Q: The target is a DUF4279 domain-containing protein from Bacillaceae: MIIFFMNQFKSILELNNIEERNMDHTSVMTYFEIKGDNFPIEYVTKLLEINPTNSYIKGEEIITTRKRKIIPIKRRYRTYTSWKLSTNYIETLDANKQAKEIIGSLLSKVNELIAIKRIYECEFVLMQVPIIENGCCSGIWYDQDVINFCSKIEASIEIDLFANPYESDWDLDD

The starting nanobody, numbered sequentially along its chain, is: QVQLVESGGGLVQVGGSLRLSCVVSGSISNILIMGWYRQAPGKRREMVADIFENGITNYAGSVKGRFTISRDNAKKTSYLQMNNVKPEDTGVYYCRLYSGSTYWGQGTQVTVSS

The two are predicted to dock like this:
């Protein structure tokens, strides 16, 4: 089951490096991130028993694959070390359900997460990236399971919101 | 009161071996991670090895394959077996643990001589 889940997350990361998908309906991608200056990604992976969907080390060069640049691309480097567990972009109005899916695999690892945070001085983030189409949004809310878990591991909850233009007659002036 | 007492430090020849011990005393439970750190003069303290309560280990690249960390949970003790030591291994070795809070030992000197 973990291998299947990781393959899905790898696909999401590849899409994040490519032009945004053209979806007609609101979609949400969610990830949990461990970030810090210098923590051992392999050790964290072993302790959590979860392979990350994406990870990188502070100082790694960010590789650009664009082929048609007229001006040379500036070399860019990661400013922190990152371990991420992410979903696909899913057409949904229920962002809380996605948050619970990510958290579900972490629920049994509170002690490990807190120890990692204290020993390696890491920060934890539960990130949601909604792409809102045609103003179609049911609001973003979190139930007590999500709130309590994030509080237990001292994670922040963050939203990186995108809203595409309205395209229908219901966008008419009021 | 929680105390960490390191022992086993000293002088060792290049290529030799040394075993460090860290005994934890006092009222403490649920020791999740025990570890060893070291500091050479003029350098930052660096991680050498960590061991989680279930035995999963982590090593700095500079010591992987030469050092082995282990722990005895019943005795609240961690060990660092240092084999094939190099001059770069010289420094003060500190025991560290995490059990809701972080605790450090006073350090033990290891000096590698040729």
């Amino acid at each position: 089951m973990i291998i299947f889940f990781m393959n899905q997350f790898k696909s999401i990361l590849e899409l994040n490096n490519i032009e945004e998908r053209n979806m007609d309906h609101t979609s949400v991608m969610t990830y949990f991130e461990i970030k810090g200056d210098n923590f051992p990604i392999e050790y964290v992976t072993k302790l959590l028993e979860i392979n990350p969907t994406n990870s990188y080390i502070k100082g790694e060069e960010i590789i650009t694959t664009r082929k048609r640049k007229i001006i040379p691309i500036k070399r860019r480097y990661r400013t922190y070390t990152s371990w991420k567990l992410s979903t696909n972009y899913i057409e949904t109005l229920d962002a809380n359900k996605q948050a619970k899916e990510i958290i579900g695999s972490l629920l049994s690892k509170v002690n490990e997460l807190i120890a990692i945070k204290r020993i390696y001085e890491c920060e934890f983030v539960l990130m949601q990236v909604p792409i809102i189409e045609n103003g179609c949004c049911s609001g973003i809310w979190y139930d007590q399971d999500v709130i309590n878990f994030c509080s237990k591991i001292e994670a922040s909850i963050e939203i990186d919101l995108f809203a595409n233009p309205y395209e229908s007659d219901w966008d008419l002036d009021d | 009161q929680v105390q960490l007492v390191e022992s086993g430090g000293g002088l060792v020849q290049v290529g030799g071996s040394l075993r460090l011990s860290c005994v934890v005393s006092g009222s403490i439970s649920n020791i999740l991670i025990m570890g060893w750190y070291r500091q050479a003069p003029g350098k930052r303290r660096e991680m050498v090895a960590d061991i989680f309560e279930n035995g999963i280990t982590n090593y700095a690249g500079s010591v992987k394959g030469r050092f082995t960390i282990s722990r005895d949970n019943a005795k609240k003790t961690s060990y660092l077996q240092m084999n094939n030591v190099k001059p770069e291994d010289t420094g003060v070795y500190y025991c560290r643990l995490y059990s809701g809070s972080t605790y450090w030992g006073q350090g033990t000197q290891v000096t590698v001589s040729s």

A: All structures and outcomes here are computed, so each verdict reflects a prediction rather than an assay.

Q: The first trial changes Asp50 to Leu and Ile51 to Thr in the binder's CDR2. How would you describe the impact on binding?

A: Strongly negative, by prediction. Asp50 hydrogen-bonds to target Tyr120, while Ile51 only grazes target Tyr43. The variant cannot be placed reliably on the target. Leucine's side chain cannot hydrogen-bond, which may matter, though neither substitution is isolated. The starting design remains the template.

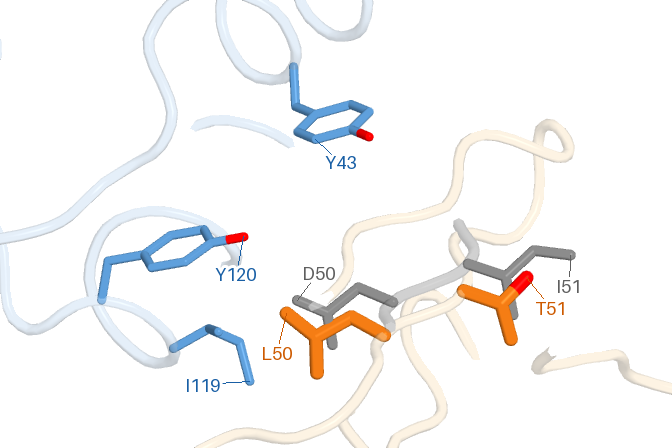
Asp50 to Leu and Ile51 to Thr near target Tyr43, Ile119 and Tyr120, with old side chains gray, new ones orange and target residues blue. Dashes in these pictures mark polar contacts in a single prediction; the text follows the consensus of the predictions, so the two can differ.

Q: Tighter or looser binding after Asp50 to Ala with Phe52 to Leu?

A: Looser, the model predicts. Phe52, also in CDR2, rests against target Leu47 and Glu112. The pair removes an aromatic ring and the partner for Tyr120, and the binding position becomes uncertain. Both are dropped.

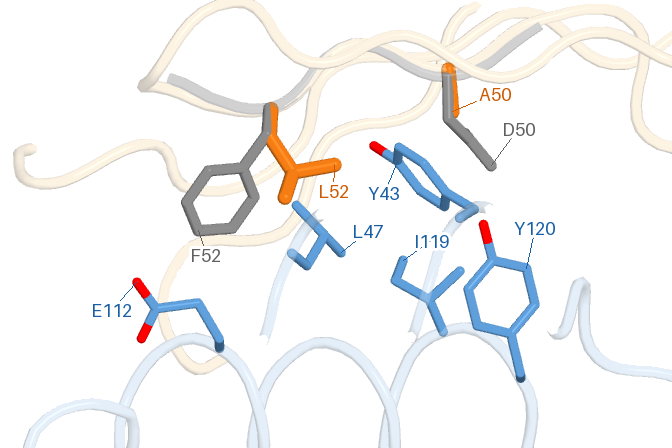
Phe52 to Leu and Asp50 to Ala, overlaid on the earlier pose near target Leu47, Glu112 and Tyr120.

Q: Would Phe52 to Asn alone help or hurt the interaction with the target?

A: It is predicted to hurt badly, leaving no dependable placement. A small polar amide probably cannot replace the ring's broad contact with target Leu47 and Glu112. Phe52 stays.

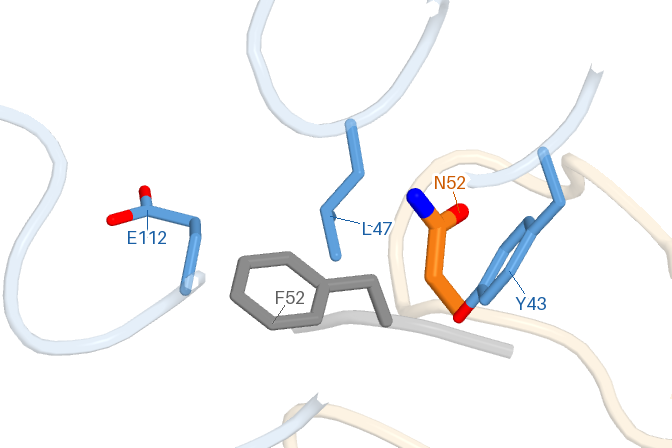
Phe52 to Asn beside target Tyr43, Leu47 and Glu112.

Q: What is the impact of Asp50 to Ser, Phe52 to Trp and Tyr98 to Arg?

A: Very negative in the prediction. Tyr98, in CDR3, lies along target helix residues Ile114, Ala115, Arg118 and Ile119. Arginine there could repel Arg118, tryptophan could crowd position 52, and serine may fall short of Tyr120. With no trustworthy complex, these remain guesses, and none is kept.

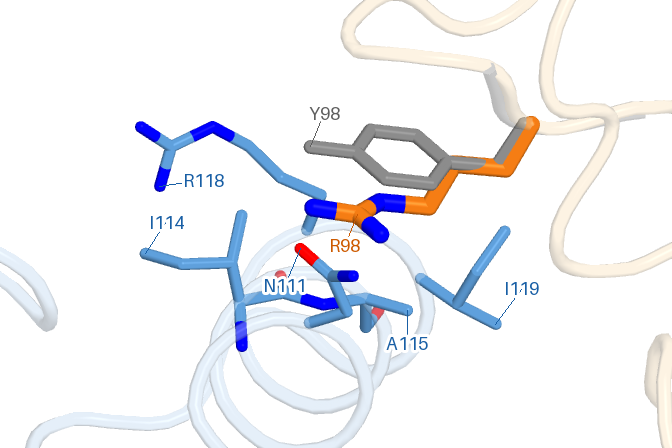
Tyr98 to Arg, overlaid on the earlier pose near target Ile114, Ala115, Arg118 and Ile119.

Q: Is binding tighter or looser with Ile56 to Leu, in CDR2?

A: Tighter, as modelled. Both side chains nestle against target Tyr43, Lys46 and Leu47, and the leucine design adds a backbone hydrogen bond to Tyr43. Different branching may let the loop settle a little differently while preserving hydrophobic contact. This becomes the template.

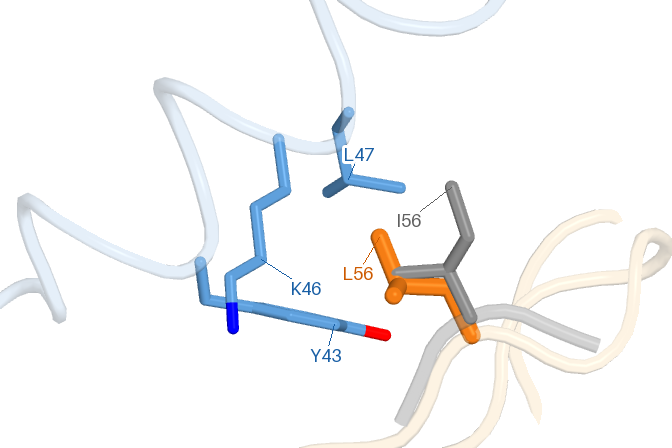
Ile56 to Leu against target Tyr43, Lys46 and Leu47.

Q: Would Leu56 to Tyr, Asn58 to Leu and Arg96 to Val help or hurt?

A: The prediction is that they hurt greatly. Besides Leu56's contacts, the template has Asn58 against target Pro40 and Tyr43, and CDR3's Arg96 touching target Ile119 and hydrogen-bonding to its backbone. Valine cannot supply that bond, and tyrosine may be too bulky at 56. The variant has no clear docking position and is discarded.

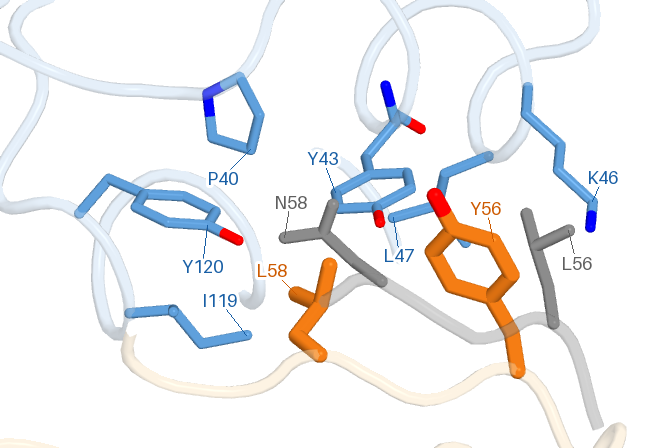
Leu56 to Tyr and Asn58 to Leu near target Pro40, Tyr43, Lys46 and Leu47.

Q: How would you describe the effect of Phe52 to Tyr, Thr57 to Asn and Asn58 to Glu?

A: Sharply negative, computationally. Thr57 only brushes target Tyr43, so the ring's added hydroxyl or the new charge beside target Pro40 and Tyr43 seem likelier causes. The modelled complex is too uncertain to tell, and the template stands.

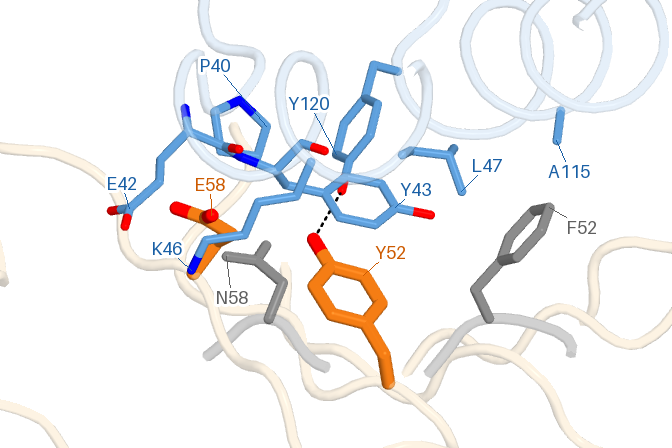
Asn58 to Glu and Phe52 to Tyr near target Pro40, Glu42, Tyr43 and Leu47.

Q: Tighter or looser after Glu53 to Lys and Tyr98 to Phe?

A: Predicted looser. Neither residue at CDR2 position 53 holds a steady target contact. Phe98 keeps target Ile114, Ala115 and Arg118 but loses Ile119, and binder Arg96 loses its bond to the Ile119 backbone. That suggests the tyrosine hydroxyl helps position CDR3, although the substitutions come together. The pair is set aside.

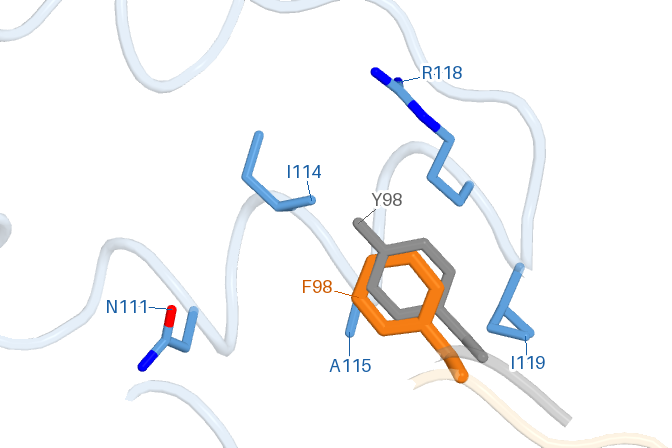
Tyr98 to Phe beside target Ile114, Ala115, Arg118 and Ile119.

Q: Does Ile33 to Thr with Tyr98 to Phe help or hurt?

A: It hurts considerably in the model. Ile33, in CDR1, touches target Ala115 and Ile119, as does Tyr98. Trimming two side chains on the same patch may remove too much support, but no reliable arrangement emerges to confirm that. The template is unchanged.

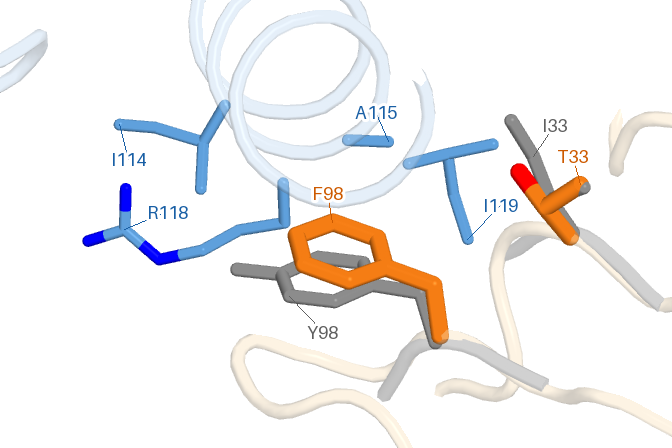
Tyr98 to Phe and Ile33 to Thr, overlaid on the earlier pose near target Ile114, Ala115, Arg118 and Ile119.

Q: What impact do Leu56 to Ile and Gly100 to Asp have?

A: A positive one, by prediction. Ile56 retains target Tyr43, Lys46 and Leu47 along with the backbone hydrogen bond, so that bond does not require leucine. CDR3 position 100 has no steady target contact before or after, and binder Ile33 loses target Ala115. The contacts do not explain the gain. Both substitutions enter the template.

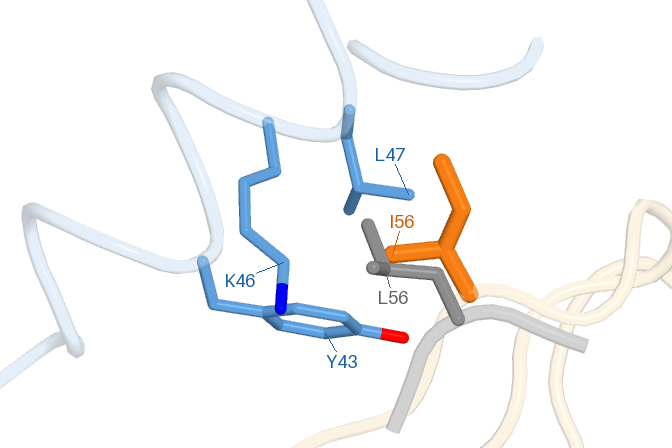
Leu56 to Ile against target Tyr43, Lys46 and Leu47.

Q: Tighter or looser with Asn30 to Arg, Phe52 to Tyr and Tyr98 to Arg?

A: Much looser, the model suggests, with no convincing placement. Asn30, in CDR1, only skims target Asn111. Phe52 now has a backbone hydrogen bond to target Tyr43 besides its ring contacts, and Tyr98 still covers the helix around target Arg118. Altering those two aromatics is the likelier problem. All three are dropped.

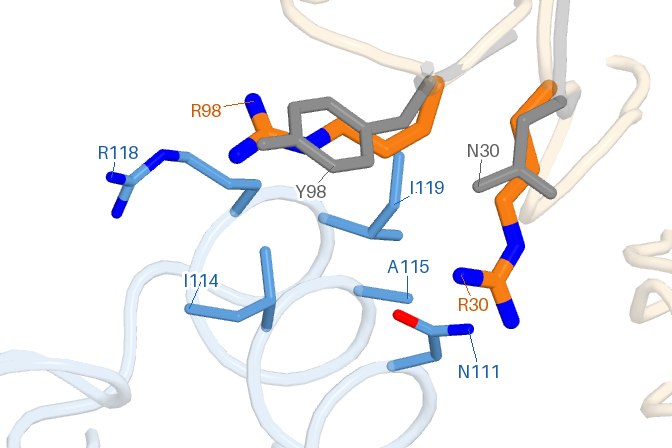
Tyr98 to Arg and Asn30 to Arg, overlaid on the earlier pose near target Asn111, Ile114 and Arg118.

Q: Would Leu32 to Gly, Thr57 to Lys and Tyr98 to Asp help or hurt?

A: They are expected to hurt severely, and the docking becomes unreliable. CDR1's Leu32 leans on target Asn111 and Ala115, while Thr57 grazes target Tyr43 and Lys46. Aspartate might pair with target Arg118, but losing both the leucine and the ring plausibly strips away too much nonpolar surface. None carries forward.

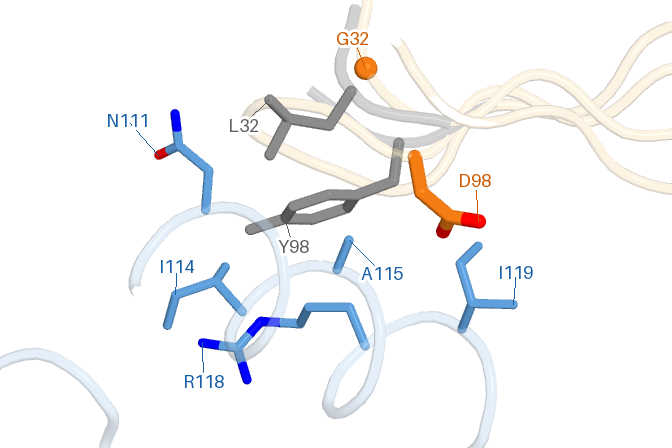
Tyr98 to Asp and Leu32 to Gly, overlaid on the earlier pose near target Asn111, Ala115 and Arg118.

Q: How would you describe the impact of Glu53 to Lys, Ile56 to Leu and Thr57 to Gly?

A: Positive, as computed. Position 53 gives up a faint touch on target Asn111, Leu56 keeps isoleucine's contacts, and Gly57 brushes only target Tyr43. Elsewhere, binder Phe52 gains target Asn111 and Ile33 regains Ala115, which Tyr98 loses. Glycine may let CDR2 adjust, but the credit belongs to the set, which forms the new template.

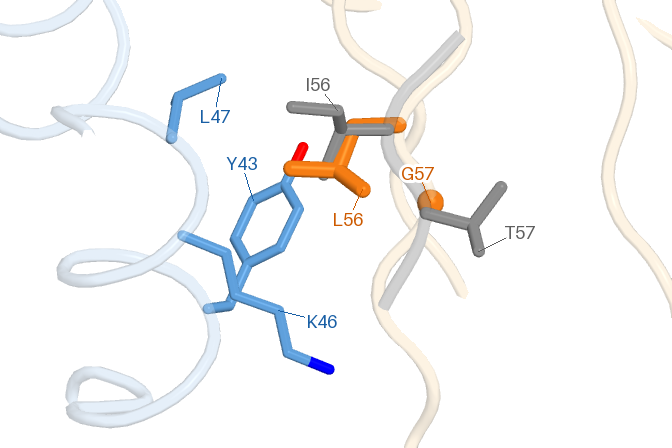
Ile56 to Leu and Thr57 to Gly near target Tyr43, Lys46 and Leu47.

Q: Tighter or looser binding after Phe52 to Lys and Asn58 to Arg?

A: Far looser in the prediction. Phe52 by now reaches target Leu47, Asn111, Glu112 and Ala115, and Asn58 adds a hydrogen bond to Tyr120. Long, charged side chains probably fit these sites poorly, even with acidic Glu112 nearby. No well-defined complex results, so the template holds.

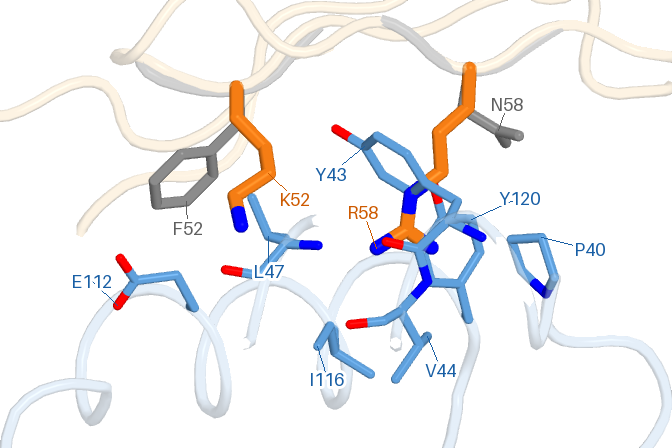
Phe52 to Lys and Asn58 to Arg, overlaid on the earlier pose near target Pro40, Leu47, Glu112 and Tyr120.

Q: Do Asp50 to Val, Asn58 to Val and Tyr98 to Trp help or hurt?

A: They hurt a great deal, according to the model, which cannot seat the variant with confidence. Asp50 and Asn58 both hydrogen-bond to target Tyr120, and valine side chains can replace neither bond. Tryptophan may also fit poorly against target Ile114, Arg118 and Ile119. The set is dropped.

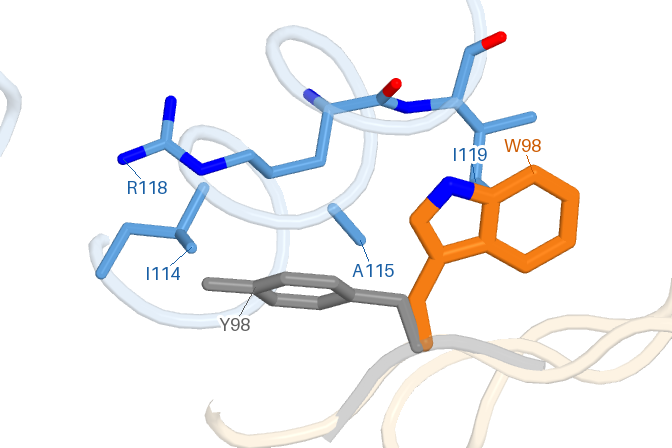
Tyr98 to Trp, overlaid on the earlier pose near target Ile114, Ala115, Arg118 and Ile119.

Q: What is the impact of Ile33 to Thr on its own?

A: Positive, by prediction. Thr33 keeps target Ile119 but releases Ala115, while binder Leu32 gains target Ile114. Phe52 loses its backbone bond to target Tyr43, and Arg96 no longer rests on Ile119, so the contacts do not readily explain the gain. The earlier setback with Thr33 may reflect its partner, Phe98, or the different template. It is kept.

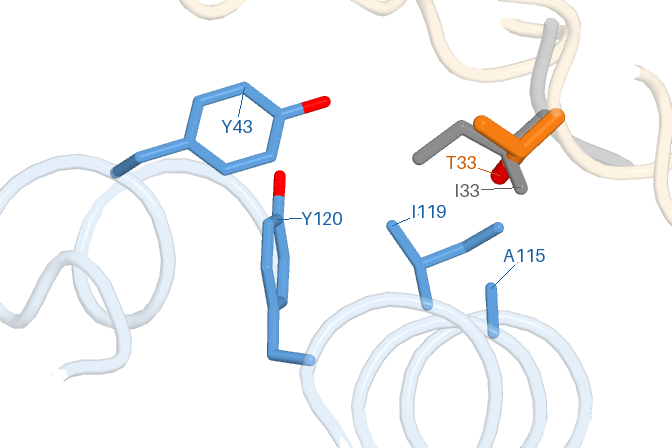
Ile33 to Thr near target Tyr43, Ala115, Ile119 and Tyr120.

Q: Which design comes out best overall?

A: This last one, with a confidently modelled interface and much better predicted binding than the start. It carries Ile33 to Thr, Glu53 to Lys, Ile56 to Leu, Thr57 to Gly and Gly100 to Asp: QVQLVESGGGLVQVGGSLRLSCVVSGSISNILTMGWYRQAPGKRREMVADIFKNGLGNYAGSVKGRFTISRDNAKKTSYLQMNNVKPEDTGVYYCRLYSDSTYWGQGTQVTVSS

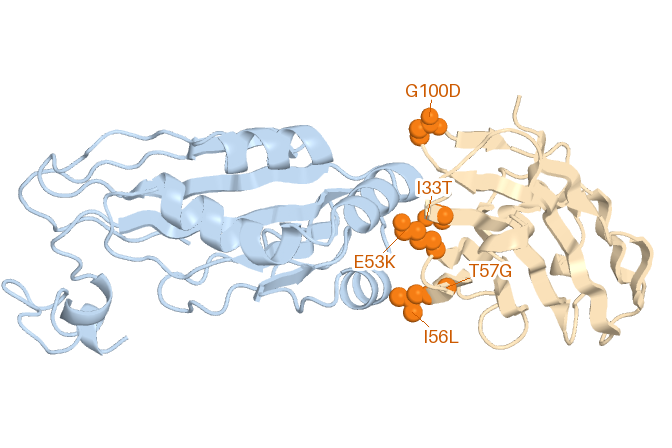
The final complex, with the target pale blue, the binder pale orange and side chains that differ from the start as orange spheres.

Q: What does this target want from a binder?

A: The predictions favor nonpolar coverage of its helices, with polar partners for its Tyr120. On the binder, that means Phe52 against target Leu47, Asn111, Glu112 and Ala115; leucine or isoleucine at 56 against Tyr43, Lys46 and Leu47; and Leu32 and Tyr98 along the stretch from Asn111 to Arg118. Binder Asp50 and Asn58 supply the hydrogen bonds to Tyr120, and the smaller threonine can suit position 33, beside target Ile119.

The predictions disfavor replacing binder Asp50, Phe52, Asn58 or Tyr98, even with similar residues, though only Phe52 is changed in isolation. Charged or glycine substitutions look safer at peripheral positions such as 53, 57 and 100, and even there the outcome depends on the accompanying changes.